Mutations in a minibinder against HisH

The surface that the binder covered on HisH, a bacterial subunit of imidazole glycerol phosphate synthase, was a patch of strands rich in aromatic side chains, bordered by loops and by a helix carrying positive charges. The binder was a 72-residue minibinder that laid two helices across this patch. Every structure and outcome described here was computed, and none was measured.

Target sequence: MSAVTVVDTGSGNLRSVTKALAHVGGQPILSADPDVIRRAERLVVPGQGAFGAFVAAMHERGLEDALREVIAAGRPFLGICLGLQVLFDDSEEQGPVPGLGVLPGRVVRFRPRSHAYKVPHMGWNQVTRPPERADAAADPVLAGIDDGTYFYFVHSYHVAPADESSVVLWCEYETRFAAAVRKDNLFACQFHPEKSHAPGLRLLRNFVTAP

Starting binder sequence: NPVSKEKQIKYFKANIPPAKFSIEFYKAKIAALEAGEKGEDYEDELADLKAMLKMIQNLLEWFQEILEELEQ

In the starting model, binder P18, S22 and I56 gathered around target W124, and binder N15 hydrogen-bonded to its backbone. Helix 1 also met target H197 through F21, S22 and F25. Helix 2 began with salt bridges from E45 and D48 to target K19 and R15, crossed target Y152 and M122, and ended at the target loop holding A116 and K118. This design was the first running best.

Trial 1 was W62→Y. With this mutation, the binder was predicted to rank above the running best. On helix 2, the tryptophan had rested against target K118. The tyrosine kept that contact and added hydrogen bonding to the backbone of target A116 and K118. Loops often leave backbone groups free to pair, and a hydroxyl at the tip of a ring seemed well placed to reach them. Y62 was carried forward.

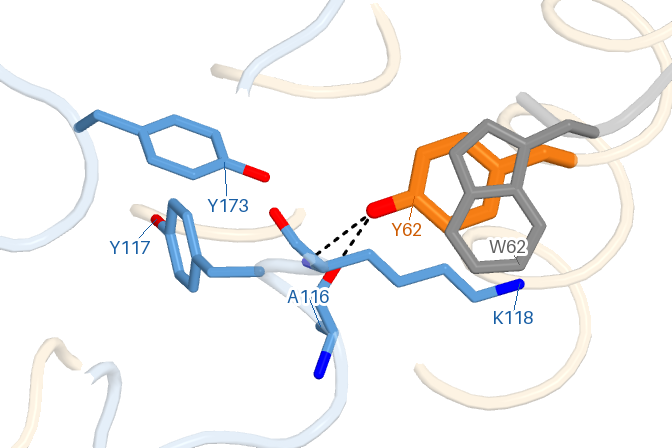
W62→Y beside target A116, Y117, K118 and Y173, with the old side chain in gray, the new one in orange and target residues in blue. The close-ups each come from a single predicted structure, whose polar contacts are dashed; a bond that most other predictions lack is treated as absent in the text.

Trial 2 was P18→L. Relative to the running best, it was predicted to favor complex formation. The proline, in helix 1, had touched target W124, whereas the leucine lay against both W124 and Y150. Binder N15 also settled against target W124, and binder L59 against target Y152. A longer nonpolar side chain probably covered the aromatic surface better, and removing proline restored a backbone NH that may have steadied the helix. L18 joined Y62 in the running best.

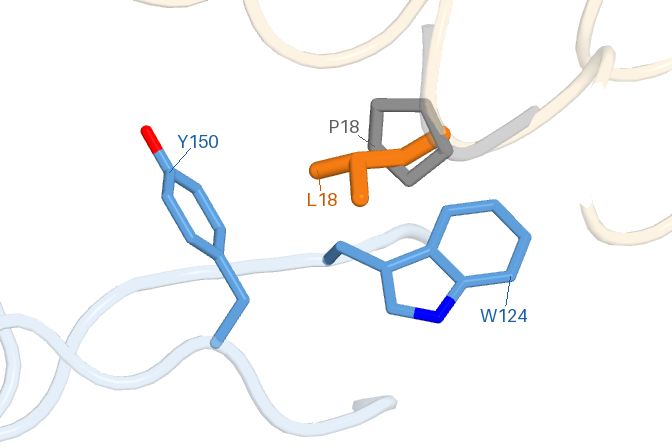
P18→L with target W124 and Y150.

Trial 3 was Y11→I. In the prediction, this variant engaged the target about as strongly as the running best did. The tyrosine on helix 1 had leaned on target N125 and Y173, while the isoleucine only grazed W124, N125, Q126 and Y150. Binder S22 gained packing against target H197, but binder Q8 lost its hydrogen bond to target S114, and binder M52 and M55 lost contact with target Y152 and M122, respectively. The level result suggested that the ring at position 11 was dispensable. Y11 stayed.

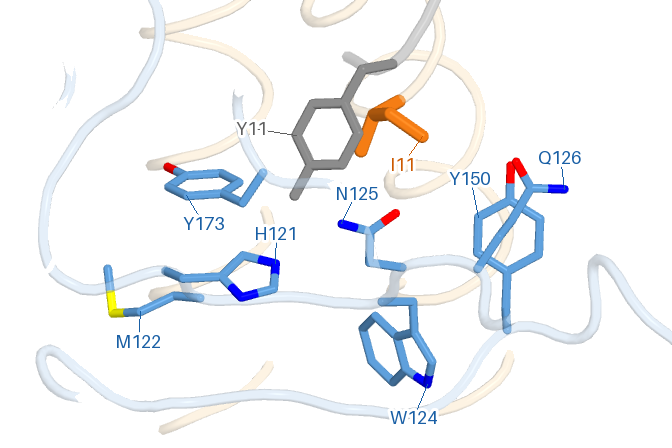
Y11→I among target residues including W124, N125, Q126, Y150 and Y173.

Trial 4 was E69→D. With it, the binder was expected to rank far below the running best. The glutamate, near the end of helix 2, had only brushed target H115, and the variant could not be placed on the target with confidence. So faint a contact did not explain so large a drop. Aspartate suits helices less well than glutamate, which may have contributed. E69 was retained.

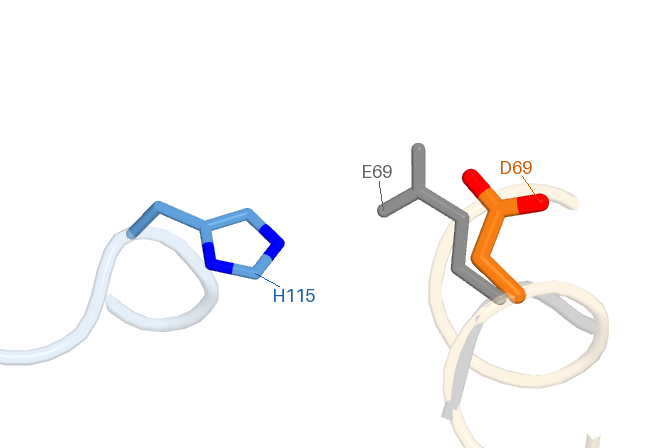
E69→D near target H115, with the variant laid onto the earlier design's pose.

Trial 5 was A14→P. Relative to the running best, it seemed to leave modelled complex formation about unchanged. Alanine and proline both sat against target Y150 from helix 1. Binder Y11 gained a hydrogen bond to target H121, and binder A19 and S22 gained packing against target W124 and H197. In exchange, binder M52 and M55 came away from target Y152 and M122, and binder Y62 lost its hydrogen bond to target A116. Proline usually strains a helix, but here it was apparently compact enough to fit. A14 stayed.

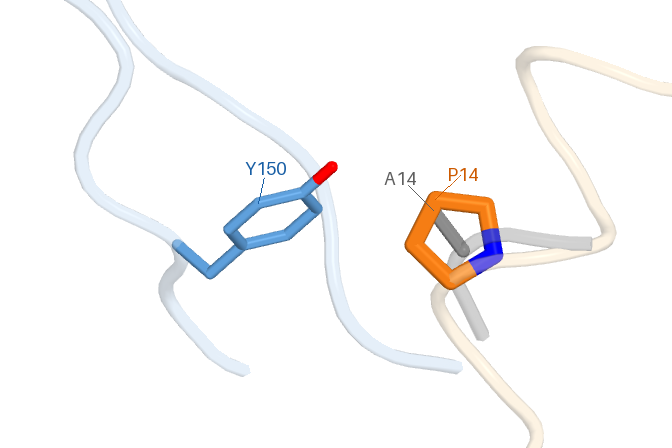
A14→P with target Y150.

Trial 6 was L18→V. This variant was predicted to engage the target far less strongly than the running best did. Leucine had spanned target W124 and Y150, and with valine no reliable binding arrangement emerged. Shorter reach could be only part of the reason, since the small proline had been compatible with binding in the earlier models. Valine branches right next to the backbone, and that shape may have fitted poorly against the rings. L18 was kept.

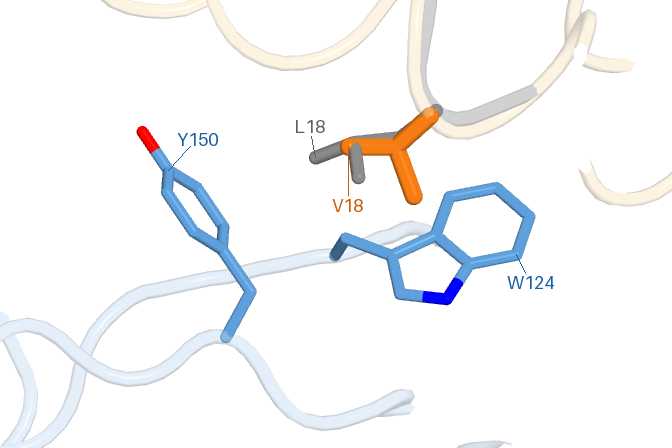
L18→V superimposed on the earlier design's pose, with target W124 and Y150.

Trial 7 was A14→Y. With this mutation, the binder's computed rank fell far below that of the running best. The tyrosine contacted target Y150, as the alanine had, so the contacts alone did not account for the loss. Given that proline had been tolerated, one plausible reading was that the space beside Y150 accepted a compact residue but was crowded by a large ring. The mutation was dropped.

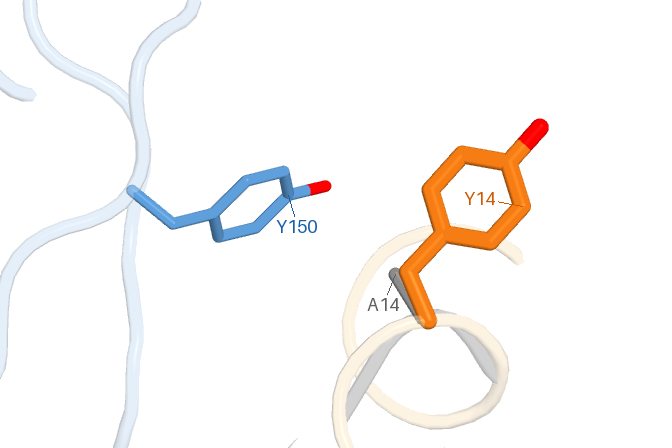
A14→Y with target Y150.

Trial 8 was L18→K. Relative to the running best, it was predicted to strongly disfavor complex formation. Where leucine had covered target W124 and Y150, the lysine variant found no dependable position on the target. Lysine had ample length, but its charge would probably have been costly to shield from water there. Together with the valine result, this pointed to a need for both the shape and the nonpolar character of leucine, which remained.

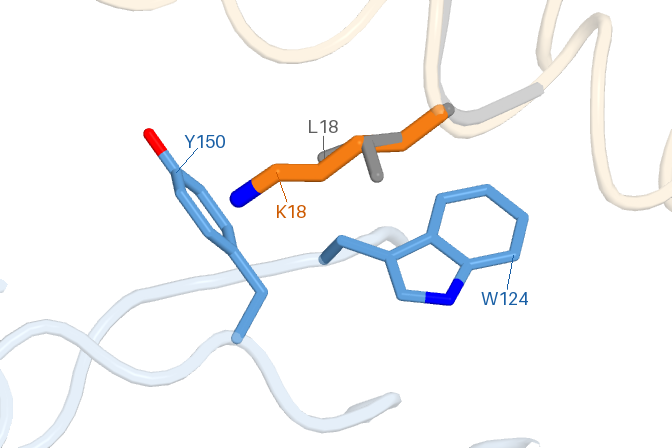
L18→K laid onto the earlier design's pose, with target W124 and Y150.

Trial 9 was Y26→G. As modelled, the variant engaged the target far less strongly than the running best did. The tyrosine on helix 1 had made only glancing contact with target K195 and H197, yet without it the binder's placement became uncertain. Those contacts seemed too light to be the whole cause. Glycine removes the side chain and loosens a helix, so the binder's own fold may have suffered. Y26 stayed.

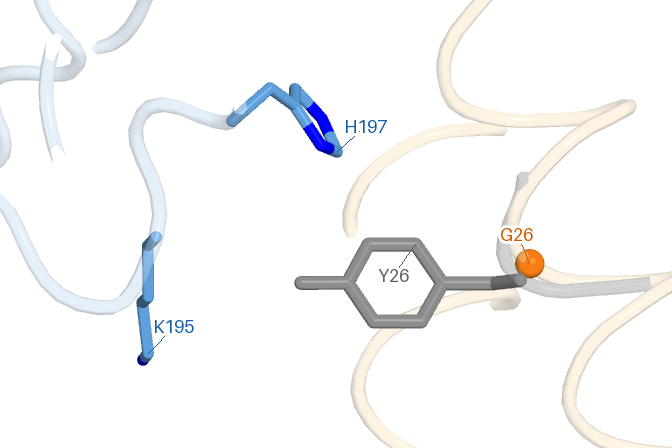
Y26→G near target K195 and H197, overlaid on the earlier design's pose.

Trial 10 was Y62→F. With it, the binder was predicted to rank below the running best. Phenylalanine still rested on target K118 but had no hydroxyl to bond with the backbone of target A116, and binder I66 lost its contact with A116 as well. Tryptophan and phenylalanine both offered a ring without that bond, and both fared worse than tyrosine, which supported the hydroxyl as the source of the advantage. Y62 was retained.

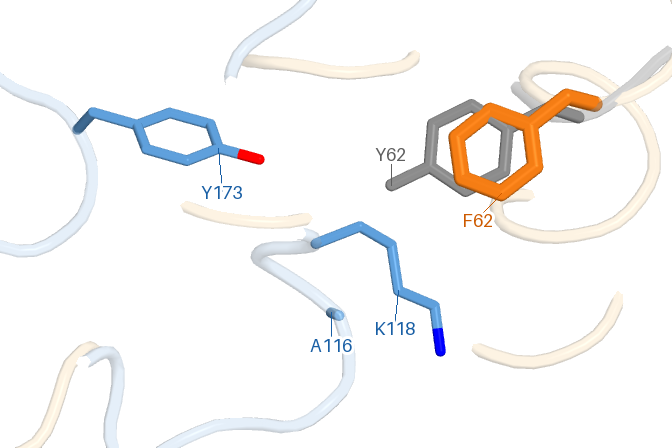
Y62→F with target A116, K118 and Y173.

Trial 11 was F21→K + F25→L. Relative to the running best, the pair was computed to strongly disfavor complex formation. The two phenylalanines, a turn apart on helix 1, had both pressed against target H197, and the variant gave no trustworthy docked structure. Losing aromatic packing around the histidine was a likely cause, though the damage could not be assigned to either mutation alone. Neither was kept.

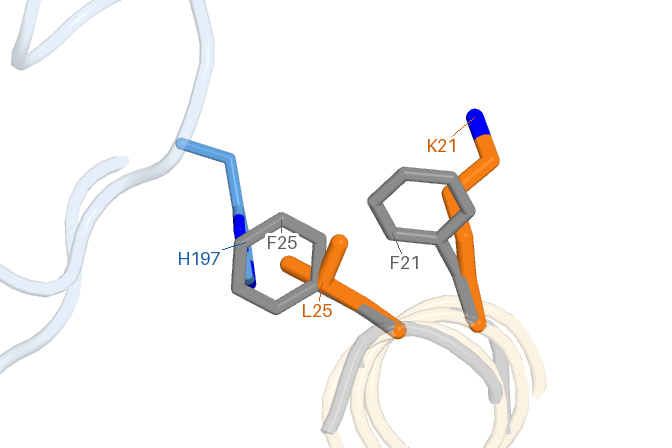
F21→K + F25→L beside target H197, laid onto the earlier design's pose.

Trial 12 was S22→D. This variant was expected to engage the target far less strongly than the running best did. The serine on helix 1 had fitted against target W124 while hydrogen-bonding to target H197. With aspartate, the complex could not be modelled confidently. A larger, charged group that cannot normally donate a hydrogen bond was probably ill suited to this sheltered spot. S22 stayed.

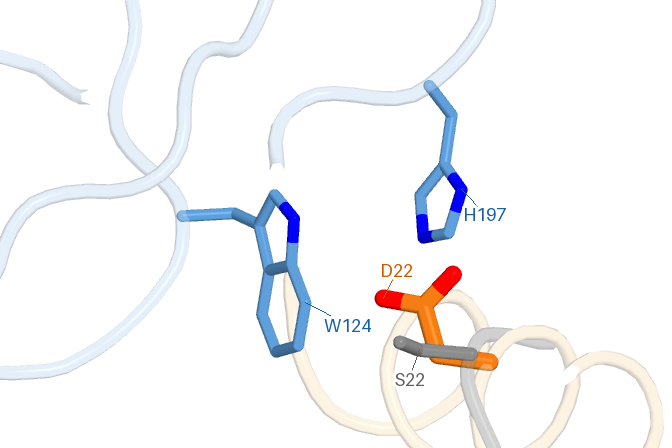
S22→D with target W124 and H197, superimposed on the earlier design's pose.

Trial 13 was P17→A + M55→E. With both mutations, the binder was predicted to rank above the running best. Position 17 on helix 1 had no lasting contact with the target before or after. On helix 2, methionine had lain against target M122 and Y152, and glutamate kept the M122 contact while hydrogen-bonding to Y152. Elsewhere, binder Y26 came to rest on target H197, binder D44 gained packing and a salt bridge with target R15, and binder Q8 lost its hydrogen bond to target S114. Glutamate may have suited the site by pairing a nonpolar stem with an acceptor for the tyrosine hydroxyl, and alanine may have stabilized helix 1, but their effects were not separated. Both were carried forward.

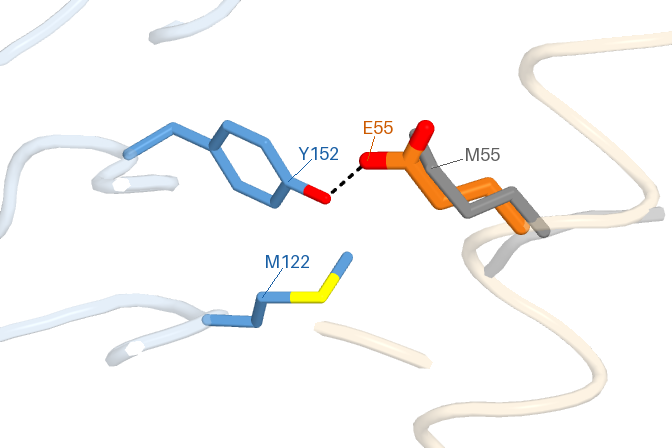
M55→E with target M122 and Y152.

Trial 14 was A19→G. Relative to the running best, it seemed to leave predicted complex formation essentially unaffected. Both residues merely skimmed target W124, and far from this site binder E69 gained a hydrogen bond to target H115. The methyl group at this helix 1 position apparently contributed little. A19 stayed.

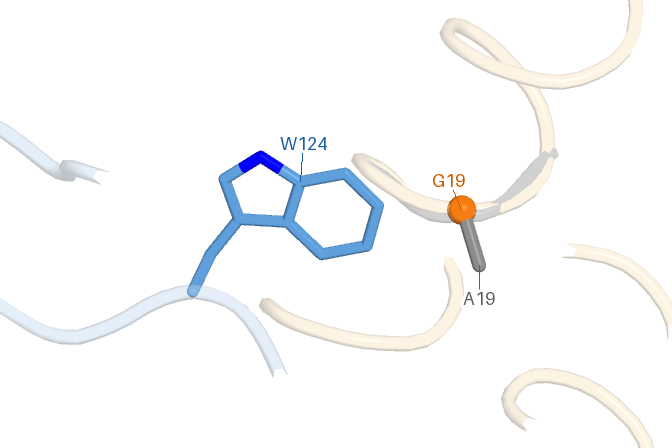
A19→G with target W124.

Trial 15 was A14→L + L59→I. In the prediction, this variant engaged the target far less strongly than the running best did. Binder L14 touched target Y150 as alanine had. On helix 2, L59 had reached target M122 and Y152, but I59 reached only Y152. Binder E55 left target M122 and formed a salt bridge with target K195, binder I56 met target Y152, and binder Y62 touched target M122 while losing its hydrogen bond to target A116. Crowding at position 14 would agree with trial 7, but the rearranged contacts along helix 2 could also have been responsible. Neither mutation was kept.

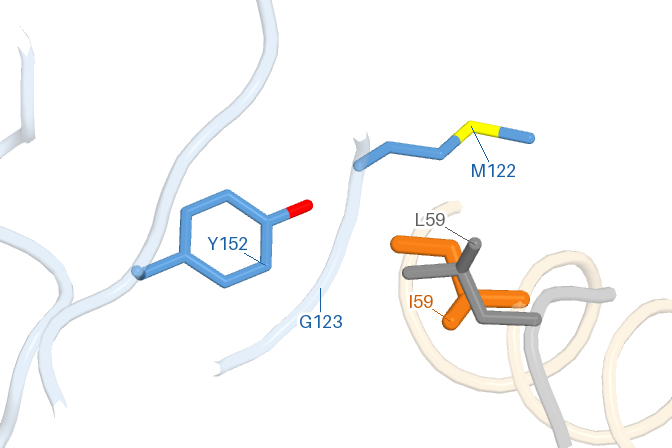
L59→I with target M122, G123 and Y152.

The best design overall came from trial 13 and carried P17→A + P18→L + M55→E + W62→Y. It was predicted to rank far above the starting binder, and its interface was modelled with confidence.

Final binder sequence: NPVSKEKQIKYFKANIALAKFSIEFYKAKIAALEAGEKGEDYEDELADLKAMLKEIQNLLEYFQEILEELEQ

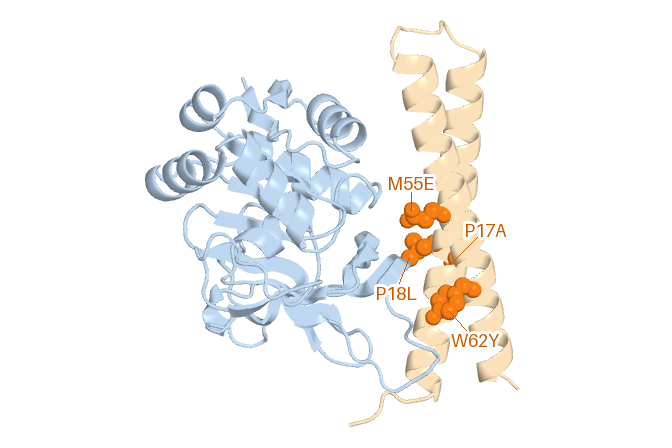
The whole final complex, with the target in pale blue, the binder in pale orange and the side chains that differ from the start as orange spheres.

On helix 1, the predictions favored a close fit around target W124, Y150 and H197. That meant leucine at binder position 18 to span W124 and Y150, a compact residue at 14, and a small, neutral hydrogen-bonding serine at 22. They also favored keeping the F21 and F25 pair and Y26 beside target H197. Binder positions 11 and 19 each tolerated the one substitution tried.

On helix 2, they favored tyrosine at 62, with its ring on target K118 and its hydroxyl at the loop backbone. Glutamate at 55, facing target Y152, was favored in company with alanine at 17. The best model also kept binder L59 on target M122 and Y152, and acidic residues at 44, 45 and 48 opposite target R15 and K19, although those acids were never varied. The predictions argued against valine or lysine at 18, aspartate at 22, bulk at 14 and loss of the hydroxyl at 62. They also argued against glycine at 26 and aspartate at 69, where light contact with the target did not make a residue safe to replace.